A phenylalanine at the end of a helix sits in the middle of this site, with isoleucine, leucine and tyrosine side chains nearby and charged residues around them. It belongs to the target, a SarA/SarZ/Rot-like helix-turn-helix transcriptional regulator from Mammaliicoccus sciuri. The binder is a 114-residue nanobody.

Target sequence: MKVEEFIEYELHRKIFLTPIKDNYQLTRDELLLLGIFQKFDYINEVYLTDFIYLANKYQLHYTKPLKSLASKNFFKKKRLIEDERTVILYDINYRKINDIFNHINSEIFN

Starting nanobody: QVQLVESGGGLVQAGGSLRLSCAASGSTISNDVVGWYRQAPGKQRELVAAIFPNGNAGYADSVKGRFTLSRDNAKNTVYLQMNSLKPEDTAVYYCNVLFRNDYWGQGTQVTVSS

Modelled complex:
């Protein structure tokens, strides 16, 4: 990718983000976190600290978007009985995530 | 750019064990999330287990309790210990780094006979 192509994308990215927000009620930050979840591809449980490690590696905002995604039933959280400081993300709704991404690819990016 | 080579596959009877290796060259993978994937004939490749740099691992329900991931950063290698193998585990197994999505290796065949 040339720098001019990157600049054109950055100047016009709202063309993609606006219909995503309108049709799915997802912000840019939420969409990016769903992209991380999609890479786990039916892994049943993920430690919250491991998810945050990935979010931090890519400099993503995660606190409010994770709370929002949980309220939208993309996943649940639980604490381990033996260590209440350990939080597990579980019941990750991979089918919902994949269906949304397929619709975005076919309806907005295509 | 990282090159990954899978090994350790073979033919084993149901209930048996195999240990797969994922050896990396060209780049260090110690800071990467490494996944083991499998692909049965006519099916899509699926992630079965992933290991984080700190050694935490996640597993698909179909393998949880039977498969164990580990890593040896000094050898730039990730291992998949497969126990209590079932015929349903028959597939070509691949490793890859999540979020870099580099080239896929040839994989290593695992065949579990009943």
């Amino acid at each position: 990718m040339k720098v001019e192509e990157f600049i054109e994308y950055e100047l016009h990215r709202k063309i993609f983000l606006t219909p995503i927000k309108d049709n799915y009620q997802l912000t840019r930050d939420e969409l990016l976190l769903l992209g991380i979840f999609q890479k786990f591809d039916y892994i049943n449980e993920v430690y919250l600290t491991d998810f945050i490690y990935l979010a931090n590696k890519y400099q993503l905002h995660y606190t409010k978007p994770l709370k929002s995604l949980a309220s939208k039933n993309f996943f649940k959280k639980k604490r381990l009985i033996e260590d209440e400081r350990t939080v597990i993300l579980y019941d990750i709704n991979y089918r919902k995530i994949n269906d949304i991404f397929n619709h975005i690819n076919s309806e907005i990016f295509n | 750019q990282v090159q990954l080579v899978e090994s350790g596959g073979g033919l084993v009877q149901a209930g048996g064990s195999l240990r797969l290796s994922c050896a990396a060259s060209g780049s260090t993978i110690s800071n990467d999330v490494v996944g083991w994937y499998r692909q049965a004939p006519g099916k899509q490749r699926e992630l079965v287990a992933a290991i984080f740099p700190n050694g935490n691992a996640g597993y698909a329900d179909s393998v949880k309790g039977r498969f164990t991931l580990s890593r040896d950063n000094a050898k730039n290698t990730v291992y998949l210990q497969m126990n209590s193998l079932k015929p349903e585990d028959t597939a070509v197994y691949y490793c890859n780094v999540l979020f870099r999505n580099d080239y896929w290796g040839q994989g290593t065949q695992v065949t579990v006979s009943s």

Every structure and every effect on binding described here comes from computation, with no experiment behind it. Numbering runs sequentially along each chain instead of following an antibody scheme. All mutations are in the nanobody, and each trial is compared with the parent, meaning the best design so far.

## Trial 1: Tyr59Met and Asn101Ile

Consider Tyr59Met with Asn101Ile, a pair predicted to worsen binding. In the parent, Tyr59 in CDR2 only grazes the target's Ile43 and Asn44, and Asn101 in CDR3 has no lasting contact. The variant cannot be placed reliably on the target, and such sparse contacts explain neither the loss nor which mutation causes it. Both are dropped.

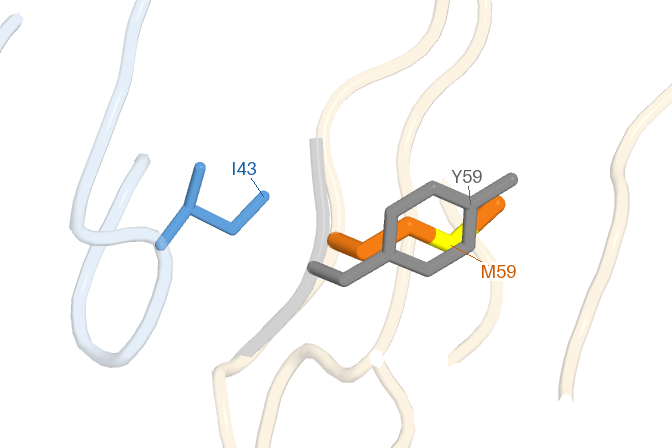
Tyr59Met beside target Ile43, with the old side chain in gray, the new one in orange and target residues in blue. These views use one predicted model apiece and draw its polar contacts as dashes; the text goes by what most predictions agree on, which may be fewer bonds.

## Trial 2: Phe99Glu

The Phe99Glu variant's predicted affinity for the target is maintained. Phe99 in CDR3 lies against the target's Ile36, Lys39, Leu54 and Tyr58. Glutamate gives up the first two but forms a salt bridge with target Lys57 and a backbone hydrogen bond with Tyr58, while binder Val33 gains contact with target Tyr53. The new polar interactions may offset the lost ring packing. With no net gain, Phe99 stays.

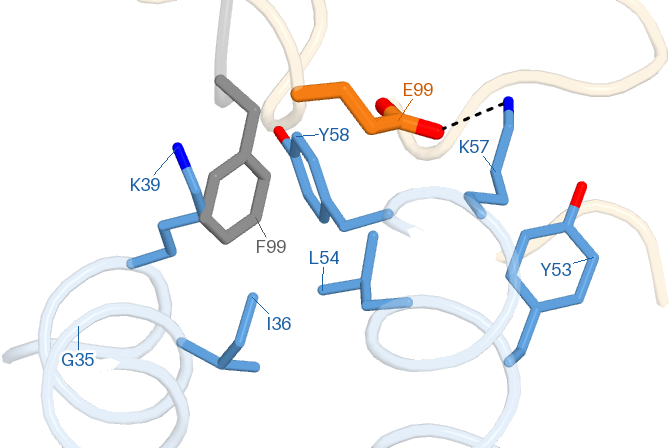
Phe99Glu among target residues including Ile36, Lys39, Leu54, Lys57 and Tyr58.

## Trial 3: Gly58Ala

Following Gly58Ala, the modelled complex shows improved binding. Gly58 in CDR2 hardly reaches Ile43 and Glu45 in a target loop, whereas alanine rests against Ile43. A methyl group plausibly fills a small gap without demanding much room, and it may also steady the backbone. This variant becomes the parent.

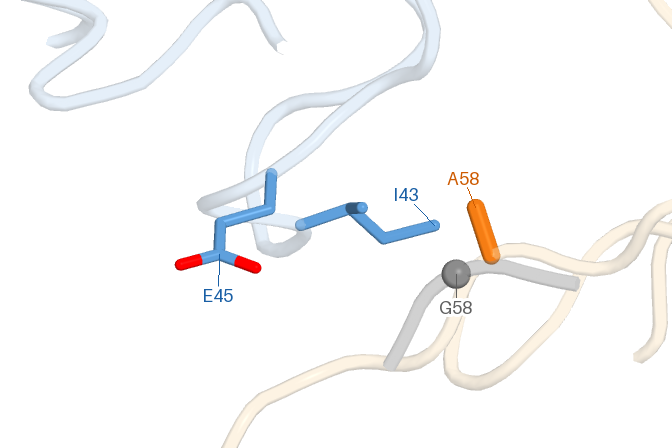
Gly58Ala next to target Ile43 and Glu45.

## Trial 4: Phe52Tyr

Under Phe52Tyr, the interface is predicted to become much weaker. Phe52 in CDR2 sits centrally, against the target's Phe40, Asp50, Tyr53 and Leu54, and the tyrosine variant has no dependable bound arrangement. The only added group is a hydroxyl, so a likely cause is that the ring tip points somewhere that cannot fit or satisfy a polar group. Phe52 is kept.

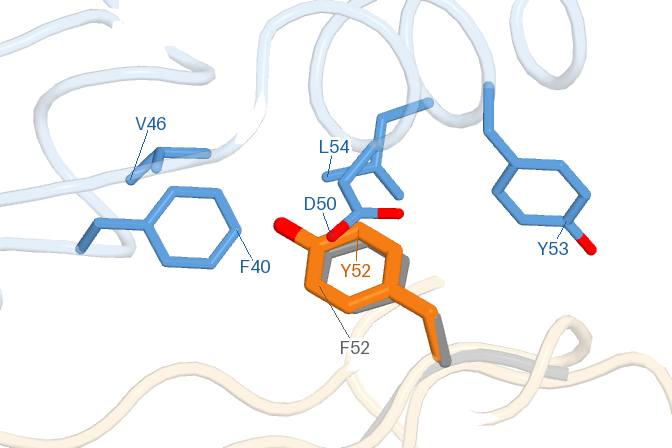
Phe52Tyr laid onto the parent's pose, with target Phe40, Val46, Asp50, Tyr53 and Leu54.

## Trial 5: Asp32Trp and Leu98Tyr

Consider Asp32Trp with Leu98Tyr, which together sharply worsen computed binding. Asp32 in CDR1 forms a salt bridge with target Lys57, and Leu98 in CDR3 nestles against the target's Lys39, Phe40 and Leu54. No trustworthy complex emerges for the variant. Tryptophan removes the charge pair and tyrosine may crowd the leucine's space, so either or both could be responsible. Neither is carried forward.

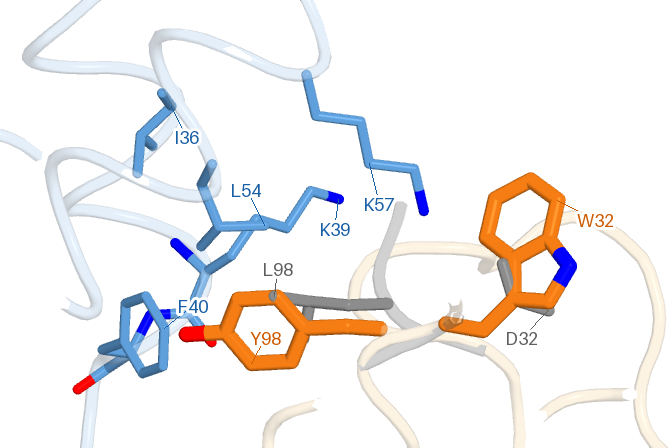
Asp32Trp and Leu98Tyr laid onto the parent's pose, with target Ile36, Lys39, Phe40, Leu54 and Lys57.

## Trial 6: Val33Pro and Phe52Trp

With Val33Pro and Phe52Trp, the variant's predicted affinity decreases. Val33 in CDR1 touches the target's Tyr53 and Leu54, while proline reaches only Tyr53. Trp52 keeps the phenylalanine's partners and adds a hydrogen bond to target Asp50. Meanwhile, binder Phe99 leaves the target's Ile36 and Tyr58 and picks up Phe40.

That shift suggests the larger ring or the rigid proline changes how the nanobody sits, at a cost the extra hydrogen bond does not repay. The parent stands.

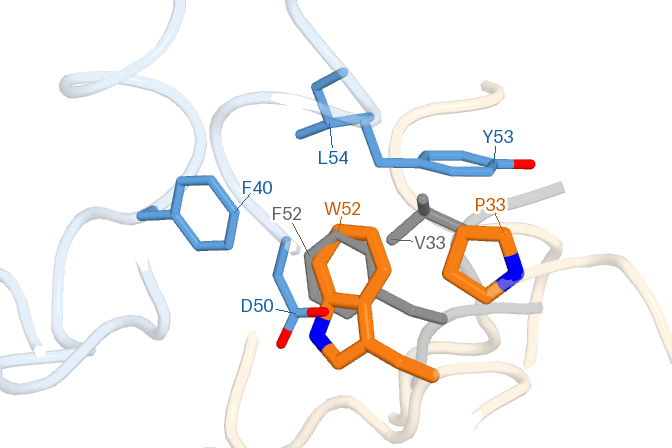
Val33Pro and Phe52Trp with target Phe40, Asp50, Tyr53 and Leu54.

## Trial 7: Asn31Asp and Asp32Glu

Following Asn31Asp and Asp32Glu, the complex shows improved binding in the prediction. Binder residue 31 keeps its backbone hydrogen bond to target Tyr53 and adds one to Lys57, and Glu32 preserves the salt bridge to that lysine. Extra negative charge in CDR1 probably suits the lysine, and glutamate's longer reach may ease the pairing, though their shares cannot be separated. Both mutations enter the parent.

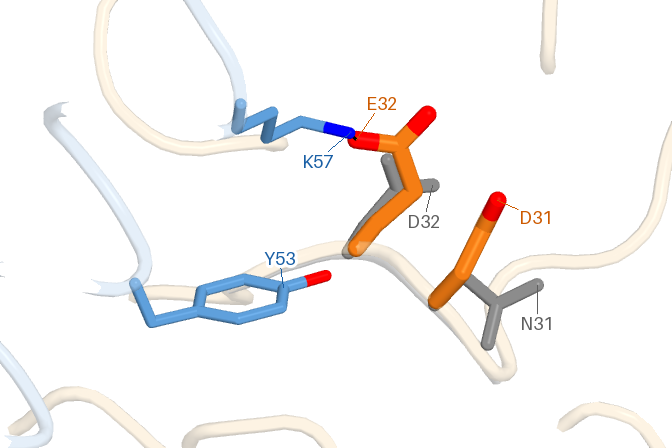
Asn31Asp and Asp32Glu beside target Tyr53 and Lys57.

## Trial 8: Glu32Gln and Pro53Val

Under Glu32Gln and Pro53Val, the interface is expected to become far weaker. In the parent, Glu32 pairs with target Lys57 and Pro53 in CDR2 leans on target Tyr53. The variant's placement is too uncertain to read contacts from. Glutamine has roughly glutamate's shape without its charge, so losing the salt bridge is a plausible cause, but this trial alone cannot rule out the valine. Both are discarded.

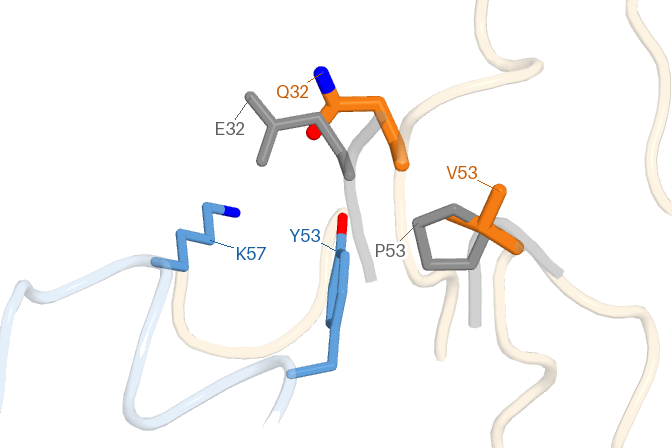
Glu32Gln and Pro53Val with target Tyr53 and Lys57.

## Trial 9: Asn54Ser and Asn101Gly

Consider Asn54Ser with Asn101Gly, a combination predicted to improve binding. Asn54 in CDR2 only brushes target Asp50 in this parent, whereas serine hydrogen bonds to it. Asn101 skims target Lys39, and glycine there makes no persistent contact. Elsewhere, binder Val33 and Ala58 lose their packing against target Tyr53 and Ile43, respectively.

A short hydroxyl donor facing a carboxylate is an attractive explanation, although glycine could also help by relaxing CDR3. Both are carried forward.

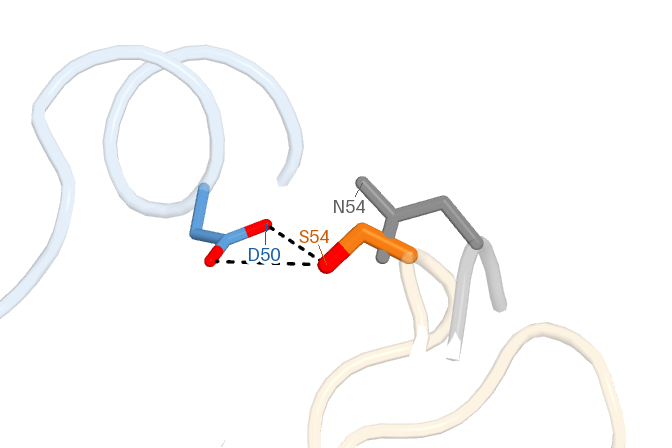
Asn54Ser beside target Asp50.

## Trial 10: Phe99Val

The Phe99Val variant's computed affinity is about the same as the parent's. Phenylalanine spans the target's Ile36, Lys39 and Tyr58, and the smaller valine retains only Tyr58. As with glutamate earlier, the contacts with Ile36 and Lys39 appear dispensable. The parent keeps Phe99.

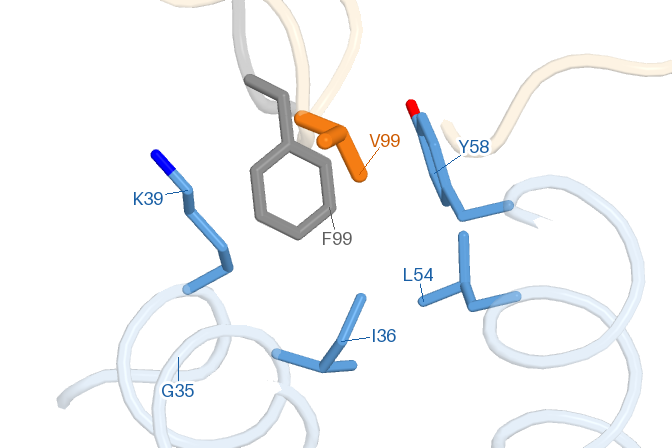
Phe99Val with target Gly35, Ile36, Lys39, Leu54 and Tyr58.

## Trial 11: Phe52Tyr and Phe99Val

Following Phe52Tyr and Phe99Val, the modelled complex shows severely impaired binding. The parent's Phe52 rests on target Phe40 and Asp50, and its Phe99 on Ile36, Lys39 and Tyr58, but the variant finds no convincing pose. Phe99Val alone is neutral in this parent and Phe52Tyr alone is very damaging in an earlier one, which points to the tyrosine. Neither is kept.

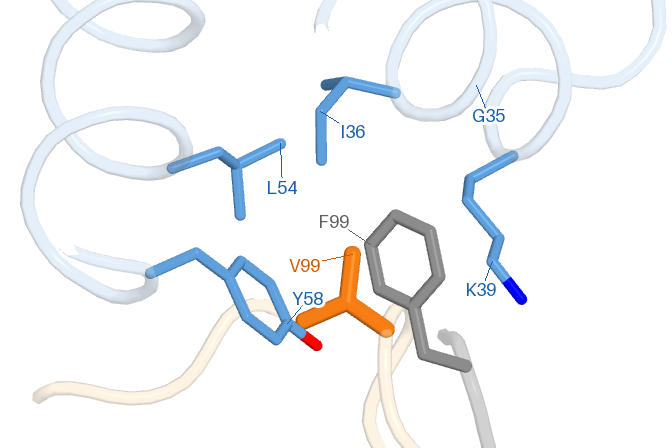
The Phe99Val mutation of this pair, with target residues including Ile36, Lys39 and Tyr58.

## Trial 12: Asn56Leu

Under Asn56Leu, the predicted interface becomes much weaker. Asn56 in CDR2 lies against target Tyr47 and hydrogen bonds to Asp50. Leucine is similar in size and still meets Tyr47, but its side chain cannot donate a hydrogen bond. It probably leaves the carboxylate beside a greasy group and short of a partner. Asn56 stays.

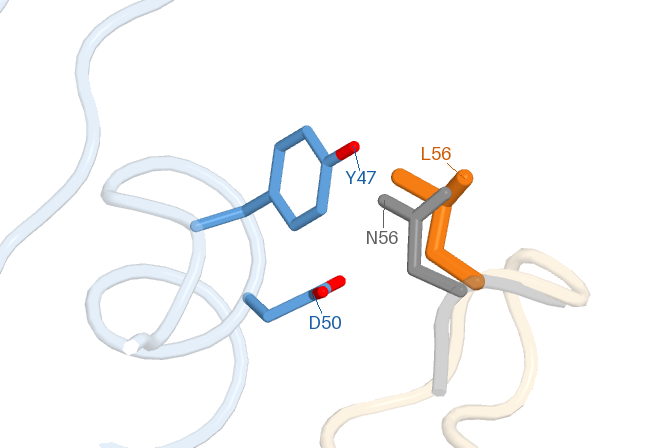
Asn56Leu next to target Tyr47 and Asp50.

## Trial 13: Tyr59Lys

Consider Tyr59Lys, which is expected to leave binding much as it is. Lysine, like tyrosine, makes only glancing contact with the target's Ile43 and Asn44. The binder's framework residue Leu47 gains packing and a backbone hydrogen bond with target Asp41, without a net benefit. A long polar side chain seems acceptable at this edge of the interface, but the parent is unchanged.

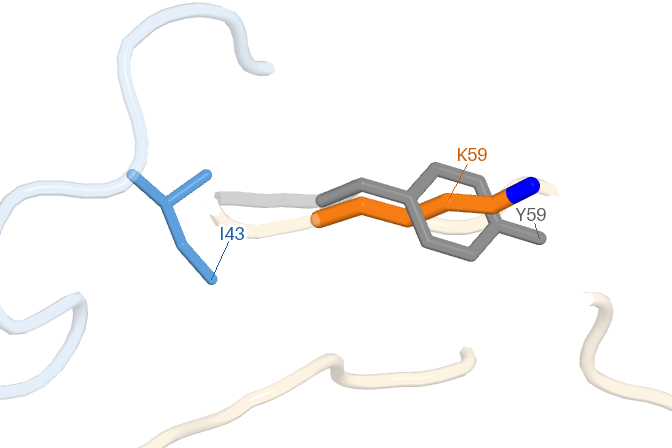
Tyr59Lys near target Ile43.

## Trial 14: Pro53Val and Ala58Asn

With Pro53Val and Ala58Asn, the variant's modelled affinity decreases. Valine sits on target Tyr53 as proline does, although binder Asp31 loses its backbone hydrogen bond to that tyrosine. Ala58 is only in marginal contact with the target's Ile43 and Glu45 in this parent, while asparagine presses against Ile43 and hydrogen bonds to the Glu45 backbone. These mixed changes do not readily explain the decline. Both mutations are dropped.

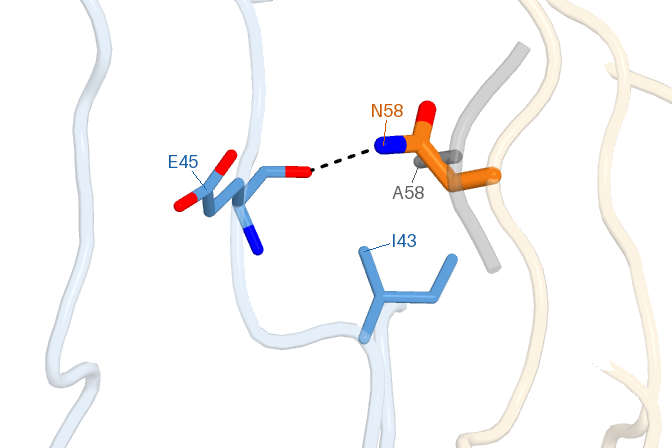
Ala58Asn with target Ile43 and Glu45.

## Trial 15: Phe99Ile

Following Phe99Ile, the complex shows essentially unchanged predicted binding. Isoleucine trades the target's Ile36 and Lys39 for Leu54 while holding on to Tyr58, and binder Asp31 gains a salt bridge with target Lys57. Every residue tried at position 99 reaches Tyr58, which may be all this position needs to do. Phe99 remains.

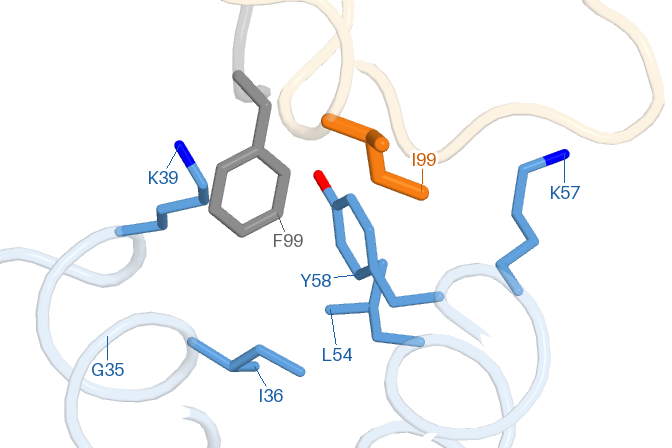
Phe99Ile among target residues including Ile36, Lys39, Leu54, Lys57 and Tyr58.

## Trial 16: Pro53Val

Under Pro53Val alone, the computed interface becomes neither stronger nor weaker. Valine preserves proline's contact with target Tyr53. Binder Asp31 again loses its backbone hydrogen bond to that residue, and binder Phe52 gains contact with target Val46. The mutation is not adopted.

This helps interpret the earlier pairs. Trial 14 has the same parent, so its loss likely comes from Ala58Asn, perhaps because an amide is too bulky or polar beside target Ile43. Glu32Gln likewise becomes the main suspect in trial 8, although that parent differs.

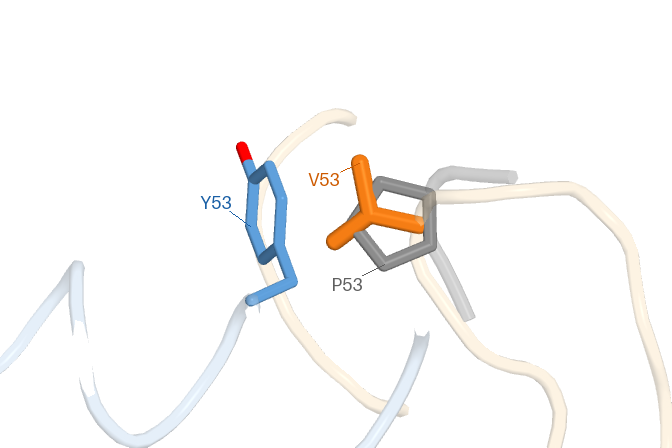
Pro53Val beside target Tyr53.

## Trial 17: Ala50Met

Consider Ala50Met, which is predicted to improve binding. Ala50 in CDR2 makes no consistent contact, whereas methionine extends to the target's Phe40 and Ile43. Binder Leu47 also gains packing against target Asp41. The flexible, nonpolar chain probably fills vacant space over this hydrophobic patch. Met50 joins the parent.

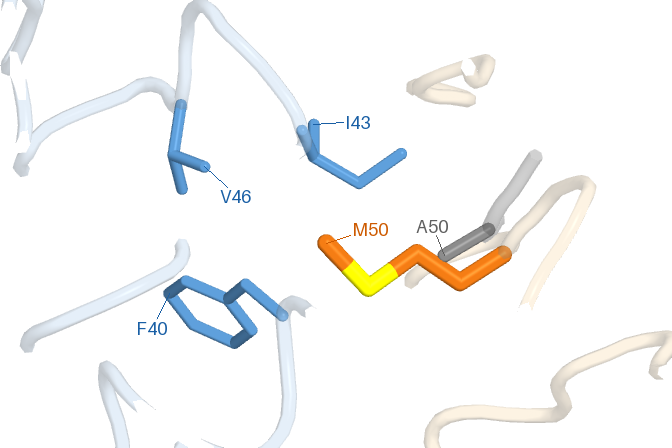
Ala50Met with target Phe40, Ile43 and Val46.

## Trial 18: Asn56Trp

The Asn56Trp variant's predicted affinity falls steeply. Tryptophan keeps the contact with target Tyr47 and spreads onto Val46 and Asp50, and binder Leu98 gains contact with target Leu54. However, the hydrogen bond to Asp50 disappears, just as it does with leucine. The shared loss suggests that added surface cannot replace a donor for this carboxylate. Asn56 is retained.

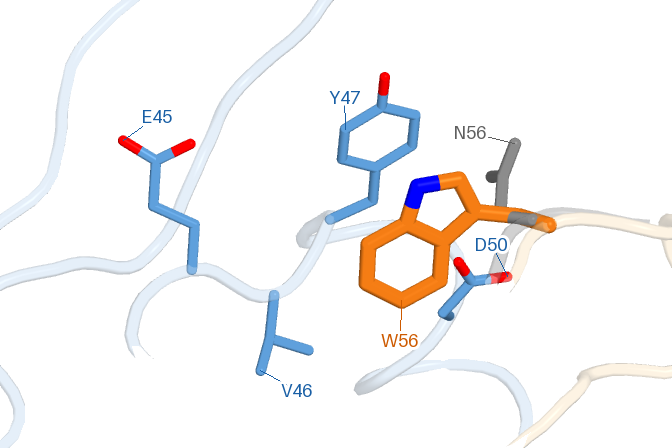
Asn56Trp with target Glu45, Val46, Tyr47 and Asp50.

## The resulting design

The best design overall comes from trial 17 and carries Asn31Asp, Asp32Glu, Ala50Met, Asn54Ser, Gly58Ala and Asn101Gly. Its interface is modelled with confidence, and its predicted binding is far better than the starting nanobody's.

Final nanobody: QVQLVESGGGLVQAGGSLRLSCAASGSTISDEVVGWYRQAPGKQRELVAMIFPSGNAAYADSVKGRFTLSRDNAKNTVYLQMNSLKPEDTAVYYCNVLFRGDYWGQGTQVTVSS

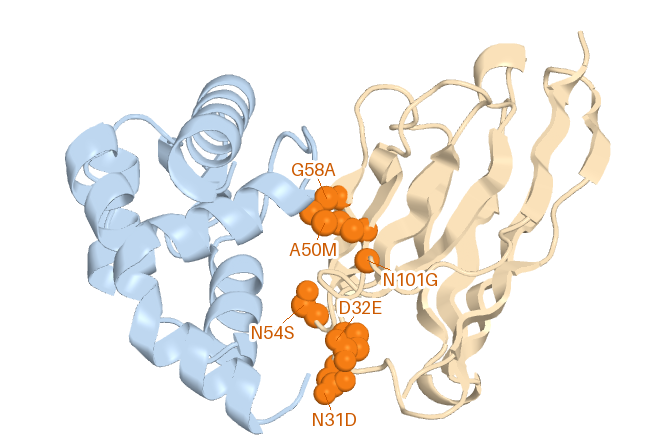
The whole final complex, with the target in pale blue, the nanobody in pale orange and side chains that differ from the start as orange spheres.

## What this target wants

The predictions favor a nonpolar center over the target's Phe40, Ile43 and Leu54, supplied by the binder's Val33, Leu47, Met50, Phe52 and Leu98. Position 50 benefits from methionine's reach, position 52 does best with phenylalanine, and position 58 prefers a small alanine.

Around that center, they favor partners for the target's charges. Acidic residues at binder positions 31 and 32 pair with target Lys57, and compact hydrogen bond donors, Ser54 and Asn56, serve target Asp50. There is more freedom at binder position 99, which accepts glutamate, valine or isoleucine, and at position 53, which accepts valine.

The clearest things to avoid, by these predictions, are tyrosine at position 52 and hydrophobic replacements for Asn56. Removing the charge at position 32 and placing asparagine at 58 also look unfavorable, though that evidence comes from paired mutations. Extra bulk is favored where it appears to fill an empty hydrophobic space, and disfavored where it takes a partner away from a charged target residue.